Side-chain changes in an antibody Fv modelled against a Corynebacterium SMI1-KNR4 protein

The target was an SMI1-KNR4 cell-wall protein from Corynebacterium, or possibly one domain of it. All structures and binding effects described here were computed rather than measured.

Target sequence: MINYEDFVGFDGSDFELGGLSPELLAEGFAFAPDWLPQDFKDFFLDYYSWTVNGTEILPPAPAVVWDNAQMHLFDNFREWYPDREDFYPIAKLNGASYLVFHRKSDGQVECGYYDFTDEAWYGGGPYESFEKWAYALLENKRD

Starting Fv: VH: QVQLQESGAEVMKPGASVKISCKATGYTFTDSFMEWMKQRPGGGLEYIGEINPKIGIPYYNEKFKGKATFTADTSSNTAYMQLSSLTSEDSAVYYCARGMSLDNYWGQGTTLTVSS VL: DIELTQSPATLSVTPGDSVSLSCRASQSVFPNLHWYQQKSHEPPRLLIKYASTRASGIPSRFSGSGSGTDFTLSINSVETEDFGMYFCGQIGNDNHTFGGGTKLEIK

Co-folded model of the target and the binder:
């Protein structure tokens, strides 16, 4: 489980504490792909949103999505990549690049920054889970 | 071969408006966002905003709301930026760029000079 | 807004020297930090994307490194064609920012 206290002092991280009601969360995820990971769904029980590393991580919940950029992100992504139903855009990183979930052919779901023009992962991914991606942000990737 | 061809240099008086064009060839115009950047002499680049040419919906950097207006003409594969209420602060080179500037396709630049 | 601070403002070097250019972000932007070269009267040219990946056609003497807020562009054995301006850029969600640049000039 991602704990906001582990990110205290991380410049550019801002958790919005509180979380969605189970009813709003169920409504939002009813419209999203059914294969989205449980740890991602559970995240929004404790947090309304997370702004981190220049991206906004928002739920697909109707109240937030209808009043916020996440619905436009999702609609725009589907418009540009209608044949990529194996991906879910968590947040826009830049141009053709997003923080995503990707459902592999074996049903496993991975997370990370993916560039759809290059068809390649960047930023150290893919990671096995949303949580592993999140904590990889704290790691200093000095080689 | 992707090419972005911008309109020519402009000399304008304060208070006027100008419209800069960016004609795209070598790719499907509606498959990529078109971005606009400003570069003043000796300065770095500033992002003005972008337009989705497929649906004609622009996004503007807050600093340029009310200054810049984007349109796109899919029949001529041309993006446009209009700058209004010109001041000397608008004197710069303006670039269009495809694909959020990460696929290395830029226009040659349009020099705008605003002087009395 | 995310601010990108480049240093030094100017590097005067002789061809064959190796140099490092610094870009510091006001908050974490990894991996969304990119490097551009700009020669006089030309549009910018992408050198490095996502902190460390060379763009297509960029010579191997260019390399990028860094994470979080601190990023470096390295040029190993500067060639005469390398003189010009270098910018770092963060191309984020609806807000794109660029550094003020480093001028690489012949000594």
């Amino acid at each position: 489980m991602i704990n906001y206290e582990d990110f205290v002092g991380f410049d550019g991280s801002d958790f919005e504490l509180g979380g969605l009601s189970p009813e709003l969360l169920a409504e939002g995820f009813a419209f999203a792909p059914d294969w989205l990971p449980q740890d991602f769904k559970d995240f929004f029980l404790d947090y309304y949103s997370w702004t981190v590393n220049g991206t906004e991580i928002l739920p697909p919940a109707p109240a937030v999505v209808w009043d916020n950029a996440q619905m436009h992100l999702f609609d725009n992504f589907r418009e540009w990549y209608p044949d990529r139903e194996d991906f879910y855009p968590i947040a826009k990183l830049n141009g053709a690049s997003y923080l995503v979930f990707h459902r592999k052919s074996d049903g496993q779901v991975e997370c990370g920054y993916y560039d759809f023009t290059d068809e390649a992962w960047y930023g150290g991914g893919p990671y096995e889970s949303f949580e592993k991606w999140a904590y990889a942000l704290l790691e200093n990737k000095r080689d | 071969q992707v090419q972005l061809q911008e309109s020519g240099a402009e000399v304008m008086k304060p208070g006027a408006s100008v419209k800069i064009s960016c004609k795209a060839t070598g790719y499907t115009f509606t498959d990529s966002f078109m971005e606009w950047m400003k570069q003043r002499p000796g300065g770095g680049l500033e992002y003005i905003g972008e337009i989705n040419p497929k649906i004609g919906i622009p996004y503007y950097n807050e600093k340029f709301k009310g200054k810049a207006t984007f349109t796109a003409d899919t029949s001529s594969n041309t993006a446009y930026m209009q700058l209004s209420s010109l001041t000397s602060e608008d004197s710069a080179v303006y670039y269009c760029a495809r694909g959020m500037s990460l696929d290395n396709y830029w226009g040659q630049g349009t020099t705008l000079t605003v002087s009395s | 807004d995310i601010e990108l601070t480049q240093s030094p403002a100017t590097l005067s070097v002789t061809p064959g020297d190796s140099v490092s250019l610094s870009c510091r972000a006001s908050q974490s932007v990894f991996p969304n930090l990119h490097w551009y070269q700009q020669k006089s009267h030309e549009p910018p040219r992408l050198l490095i994307k996502y902190a460390s990946t060379r763009a297509s056609g960029i010579p191997s003497r260019f390399s990028g490194s860094g994470s979080g807020t601190d990023f470096t562009l390295s040029i190993n054995s500067v060639e005469t064609e390398d003189f010009g301006m270098y910018f770092c850029g963060q191309i984020g969600n609806d807000n794109h920012t660029f550094g003020g640049g480093t001028k690489l000039e012949i000594k």

Binder residues carry the prefix H: for the heavy chain or L: for the light chain, numbered sequentially along each chain. Residues without a prefix belong to the target.

The starting design lay across the target's strand residues Lys92, Leu93 and Asn94. In CDR-L1, L:Gln27 and L:Ser28 met the loop from Phe10 to Gly12, L:Phe30 bonded to Asn53 through its backbone, and L:Pro31 and L:Asn32 covered Leu93. In CDR-L2, L:Tyr50 rested against Tyr122 and hydrogen-bonded to Asn94, Ser97 and Asp115. Both CDR3 loops approached Asn94, while H:Phe33 and H:Asn52 leaned on the helical Trp80. Salt bridges joined H:Glu50 to Lys92 and L:Lys49 to Asp118. Each candidate was made from the incumbent, the best design up to that point, and compared with it.

1. The first candidate changed H:glutamate 50 to alanine, H:leucine 102 to arginine, L:phenylalanine 30 to tyrosine and L:proline 31 to leucine. It was predicted to bind far worse than the incumbent, and could not be placed reliably on the target. Alanine could not keep the CDR-H2 salt bridge to Lys92, and arginine brought a charge to where leucine had met Asn94. CDR-L1 was altered at residues that had lain against Gly123, Leu93 and Tyr113, and giving up proline may have loosened the loop. Any of these could have contributed.

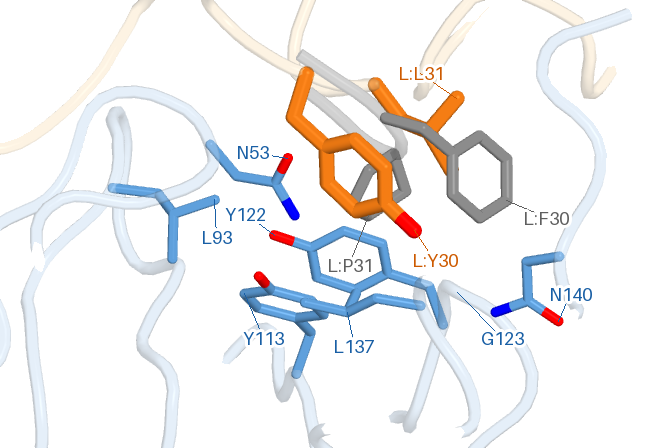
The changes of L:phenylalanine 30 to tyrosine and L:proline 31 to leucine near Asn53, Leu93, Tyr113 and Gly123, with old side chains in gray, new ones in orange and target residues in blue. These views use one predicted model apiece and draw its polar contacts as dashes; the text follows the consensus of the predictions, so the two can differ.

2. With H:serine 101 changed to threonine, the binder roughly matched the incumbent in predicted binding. Neither residue made lasting contact with the target from this CDR-H3 position, so the added methyl group apparently had nothing to engage. Serine was retained.

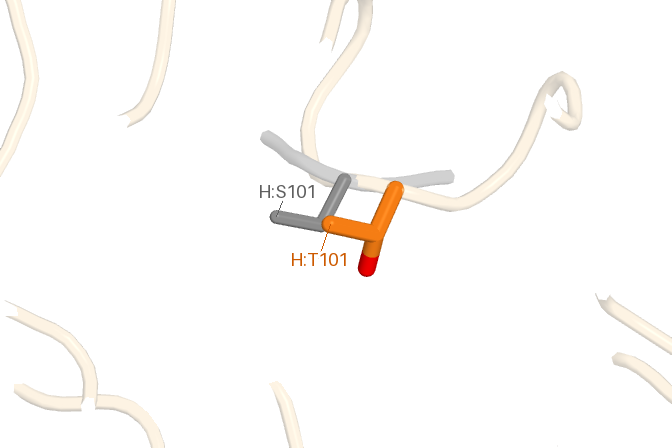
The change of H:serine 101 to threonine, with no target residue near enough to be drawn.

3. Changing H:methionine 100 to asparagine, L:glutamine 27 to tyrosine, L:tyrosine 50 to histidine and L:asparagine 93 to glutamate severely hindered binding in the model. No dependable bound arrangement emerged. The old residues had met Gly95, the Asp11 loop, the patch around Ser97, and Lys92, respectively. Histidine is shorter than tyrosine and probably could not reach the same hydrogen-bond partners, although its effect could not be separated from the others.

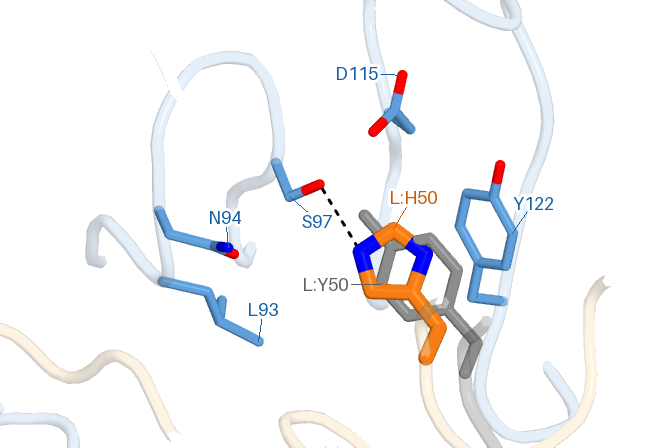
The change of L:tyrosine 50 to histidine, with Leu93, Asn94, Ser97, Asp115 and Tyr122.

4. With L:isoleucine 91 changed to glycine, the binder was predicted to bind the target better. In CDR-L3, isoleucine had pressed against Asn94, whereas glycine formed a backbone-to-backbone hydrogen bond with it. H:Met100 and L:His96 also closed in on Asn94, while L:Tyr50 lost its bond to that residue and L:Asn93 no longer lay against Lys92. Removing a branched side chain seemingly let the main chain approach and pair with the target. This candidate became the incumbent.

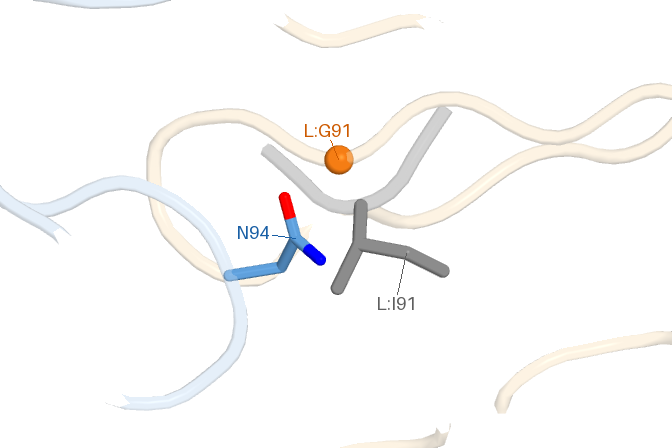
The change of L:isoleucine 91 to glycine beside the target's Asn94.

5. With H:methionine 100 changed to glutamate, L:valine 29 to lysine, L:asparagine 32 to leucine and L:tyrosine 50 to arginine, the binder fell far short of the incumbent in the prediction. Its position on the target was left unresolved. Charges had replaced a methionine beside Asn94 and Gly95, a valine that only grazed Asn53, and the tyrosine bonded to Ser97 and Asp115. Leucine also could not keep the side-chain bonding of L:Asn32 at Asn94. Burying new charges is costly, but no single cause could be identified.

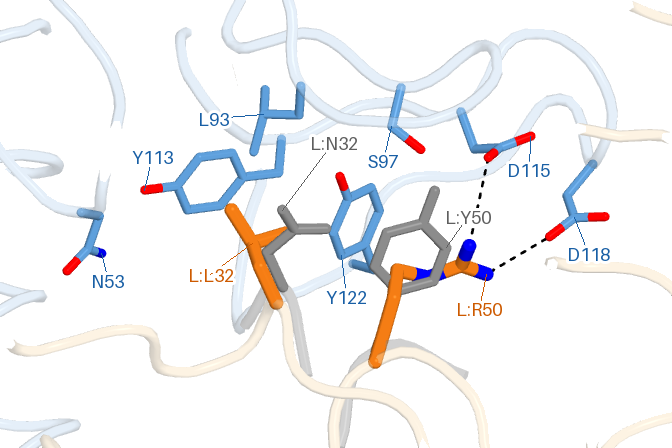
The changes of L:tyrosine 50 to arginine and L:asparagine 32 to leucine, with Leu93, Ser97, Tyr113, Asp115 and Tyr122.

6. Changing H:glutamate 50 to serine, L:asparagine 32 to glycine, L:histidine 34 to phenylalanine and L:asparagine 93 to leucine hindered predicted binding. Serine lost the salt bridge to Lys92. Glycine and phenylalanine each gave up a hydrogen bond to Asn94, and glycine scarcely reached Leu93. Leucine lay against Lys92, but without the backbone bond that L:Asn93 had made there. H:Met100 and L:His96 also withdrew from Asn94, so the loss plausibly reflected a general thinning of contacts along this strand.

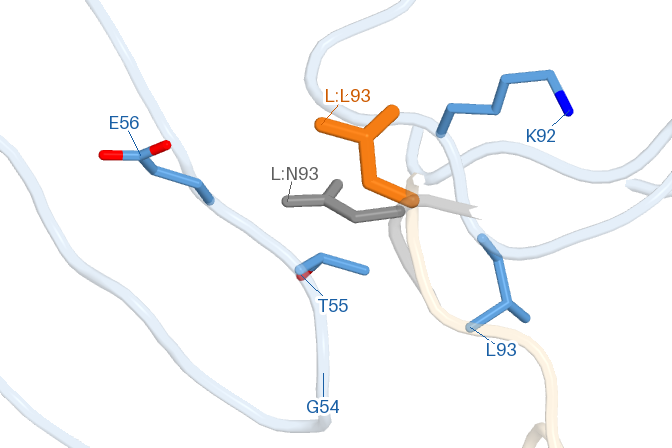
The change of L:asparagine 93 to leucine, with Gly54, Thr55, Lys92 and Leu93.

7. With L:aspartate 94 changed to serine, the binder was expected to bind about as well as before. The CDR-L3 aspartate had formed a salt bridge with Lys92, and serine held no regular contact. That bridge evidently added little, perhaps because H:Glu50 already paired with the same lysine. The incumbent stood.

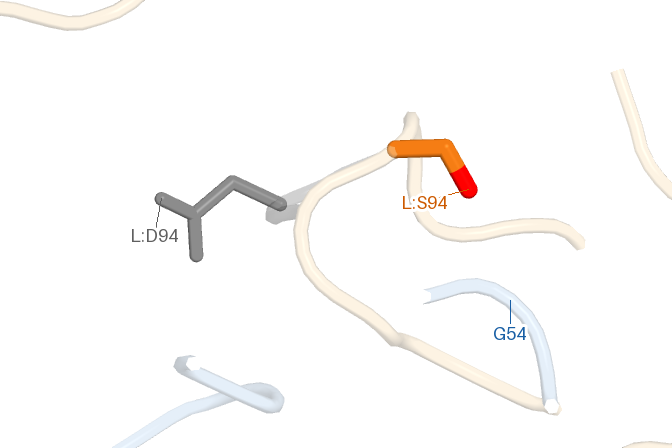
The change of L:aspartate 94 to serine near Gly54, with the old binder laid onto the new pose.

8. With H:isoleucine 55 changed to arginine, H:isoleucine 57 to leucine, L:serine 28 to aspartate and L:tyrosine 50 to lysine, the binder greatly underperformed the incumbent in the model. The CDR-H2 changes did little, with arginine still against Glu79 and leucine just brushing Asn76. Aspartate stayed beside Phe10 but lost the serine's bonds to Asp11 and Asn53. Lysine formed salt bridges with Asp115 and Asp118 in place of the tyrosine's hydrogen bonds to Ser97 and Asp115, and H:Met100 left Asn94 and Gly95. The new ion pairs apparently could not repay these losses.

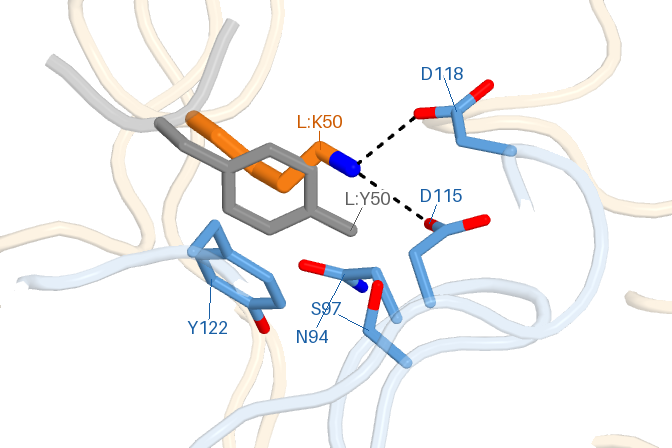
The change of L:tyrosine 50 to lysine, with Ser97, Asp115, Asp118 and Tyr122.

9. Changing H:glutamate 35 to aspartate, H:isoleucine 55 to threonine, L:phenylalanine 30 to tryptophan and L:glycine 92 to tyrosine weakened predicted binding. H:Asp35, like the glutamate, stayed clear of the target, and threonine loosened the contact with Glu79. Tryptophan reproduced the phenylalanine's contacts with Asn53, Gly123 and Asn140. Tyrosine lay against Asn53, Gly54, Thr55 and Leu93, and L:Asn93 gained a backbone bond to Leu93, while H:Met100 lost Gly95. The contacts did not readily explain the decline.

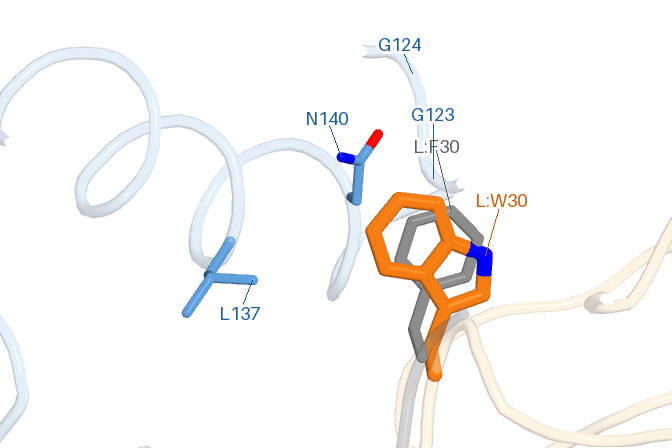
The change of L:phenylalanine 30 to tryptophan, with Gly123, Gly124, Leu137 and Asn140.

10. With H:phenylalanine 33 changed to isoleucine, L:serine 28 to histidine, L:asparagine 32 to glutamine and L:tyrosine 50 to tryptophan, the binder was predicted to bind worse. Isoleucine kept Trp80 and added Lys92, and histidine reached Lys141 but lost the bond to Asn53. Glutamine bonded to the backbone of Asn53 instead of to Asn94. Tryptophan covered Leu93, Ser97, Tyr113 and Tyr122 but made neither of the tyrosine's hydrogen bonds. This suggested that a ring alone was not enough there, though the other changes may have shared the cost.

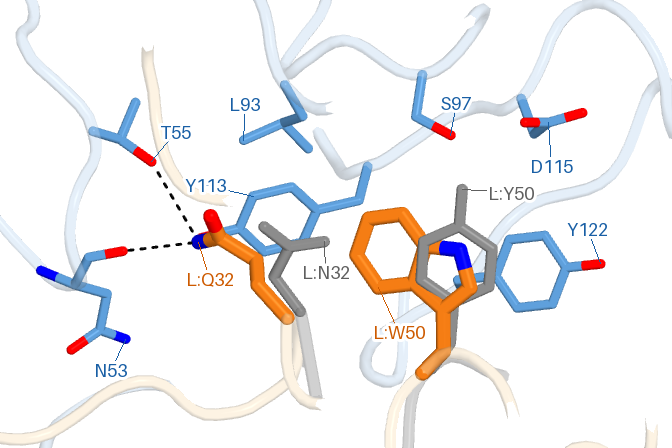
The changes of L:tyrosine 50 to tryptophan and L:asparagine 32 to glutamine, with Asn53, Leu93, Ser97, Tyr113, Asp115 and Tyr122.

11. With H:leucine 102 changed to glutamine, the binder came out about level with the incumbent in the prediction. The CDR-H3 leucine had rested on Asn94, whereas glutamine hydrogen-bonded to Thr117. H:Ser101 gained a bond to Asn94, but L:Asn32 lost its own, and H:Met100 moved off Asn94 and Gly95. Gains and losses appeared to cancel, and the change was not kept.

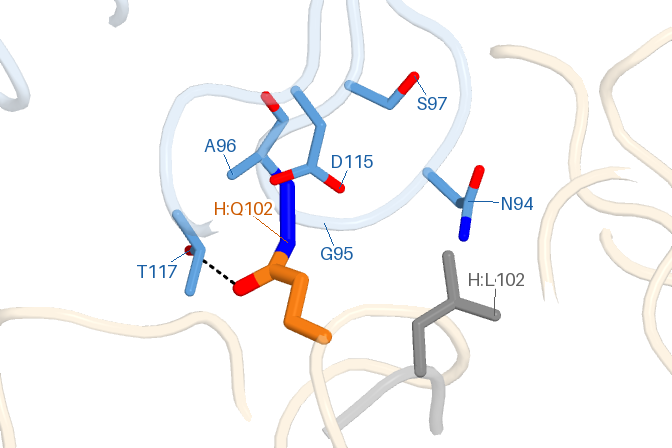
The change of H:leucine 102 to glutamine, with Asn94, Gly95, Ala96, Asp115 and Thr117.

12. Changing H:isoleucine 55 to alanine, L:serine 28 to glutamate, L:asparagine 32 to leucine and L:aspartate 94 to asparagine helped predicted binding. Alanine gave up Glu79. Glutamate kept the backbone bond to Asp11 and extended to Lys141, although it lost the bond to Asn53 and sat near the like charge of Asp11. Leucine traded the bond to Asn94 for nonpolar contact with Tyr113 as well as Leu93, and L:Asn94 held Lys92 by a hydrogen bond instead of a salt bridge. H:Met100 shifted to Trp80 and Thr117. A better nonpolar fit may have contributed, but the same leucine had appeared in candidate 5, and no change could be credited alone. All four passed into the new incumbent.

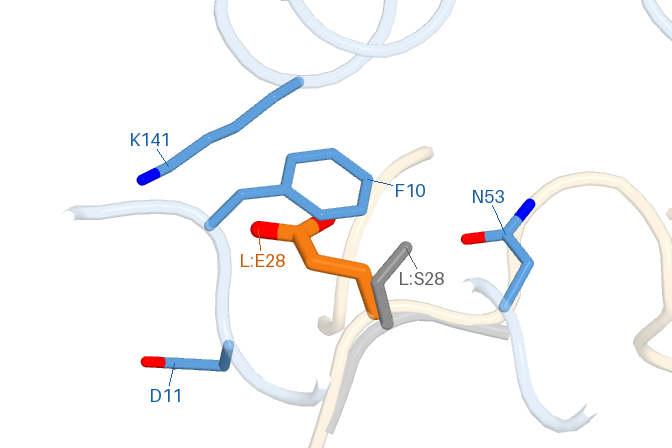
The change of L:serine 28 to glutamate, with Phe10, Asp11, Asn53 and Lys141.

13. With H:phenylalanine 33 changed to methionine, H:leucine 102 to glutamine, L:asparagine 94 to serine and L:histidine 96 to leucine, the binder was expected to bind better. Methionine kept Trp80 but left Lys92, and H:Glu50 regained its salt bridge to that lysine. Where H:Leu102 had only skimmed the surface, glutamine lay along Gly95, Ala96 and Thr117 and bonded to Asp115 and the Ala96 backbone. L:Ser94 exchanged the bond to Lys92 for a backbone bond to the target's Asn94, and L:Leu96 preserved the histidine's contact there. H:Met100 lost Trp80 and Thr117. Glutamine alone had been neutral in candidate 11, so any benefit from it probably depended on its new surroundings. This candidate became the incumbent.

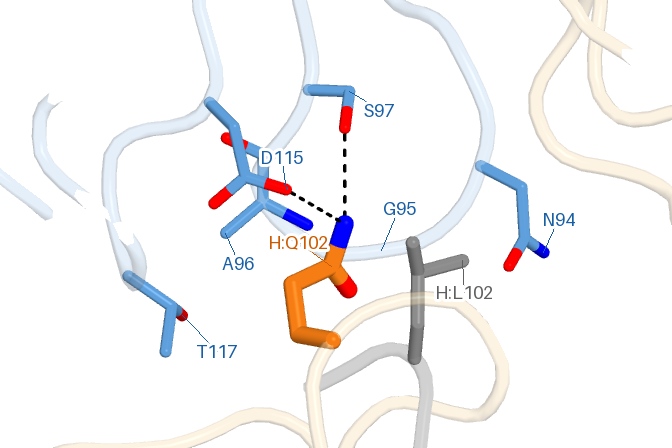
The change of H:leucine 102 to glutamine, with Gly95, Ala96, Ser97, Asp115 and Thr117.

14. With L:lysine 49 changed to glutamate, the binder fell far below the incumbent in predicted binding. This framework lysine had formed a salt bridge with Asp118, and glutamate put a like charge in its place. The neighbouring L:Tyr50 also stopped resting against Asp115. Since this was the sole change, turning attraction into repulsion was the likely cause, and lysine was retained.

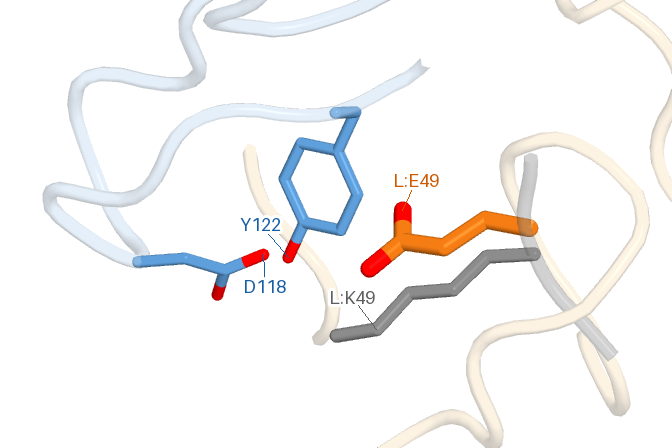
The change of L:lysine 49 to glutamate, with Asp118 and Tyr122.

Candidate 13 was the best design overall, with a confidently modelled interface and far better predicted binding than the start. It carried H:Met33, H:Ala55, H:Gln102, L:Glu28, L:Leu32, L:Gly91, L:Ser94 and L:Leu96.

Final Fv: VH: QVQLQESGAEVMKPGASVKISCKATGYTFTDSMMEWMKQRPGGGLEYIGEINPKAGIPYYNEKFKGKATFTADTSSNTAYMQLSSLTSEDSAVYYCARGMSQDNYWGQGTTLTVSS VL: DIELTQSPATLSVTPGDSVSLSCRASQEVFPLLHWYQQKSHEPPRLLIKYASTRASGIPSRFSGSGSGTDFTLSINSVETEDFGMYFCGQGGNSNLTFGGGTKLEIK

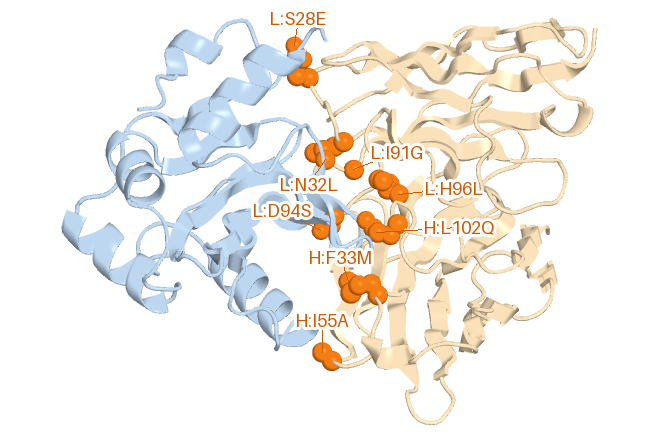
The whole final complex, with the target in pale blue, the binder in pale orange and side chains that differ from the start as orange spheres.

The predictions favored a binder whose CDR-L3 backbone could pair with the target's Asn94, with glycine at L:91, and a positive charge at L:49 facing Asp118. These preferences had the clearest support, each coming from a single change. Tyrosine at L:50 offered a ring for Tyr122 and a hydroxyl for Ser97 and Asp115, and every candidate that replaced it, or removed the H:Glu50 pairing with Lys92, fared worse, though always with other changes present.

The favored combination also placed nonpolar side chains at L:31 and L:32 over Tyr113 and Leu93, and at H:33 against Trp80. It had an amide at H:102 for Ala96 and Asp115, and a glutamate at L:28 that paired with Lys141 while keeping its backbone bond to Asp11. A charge at L:94 was dispensable. The predictions argued against an acid facing Asp118, against branched bulk at L:91 and, less directly, against trading the hydrogen bonds of L:Tyr50 for more charge or a larger ring.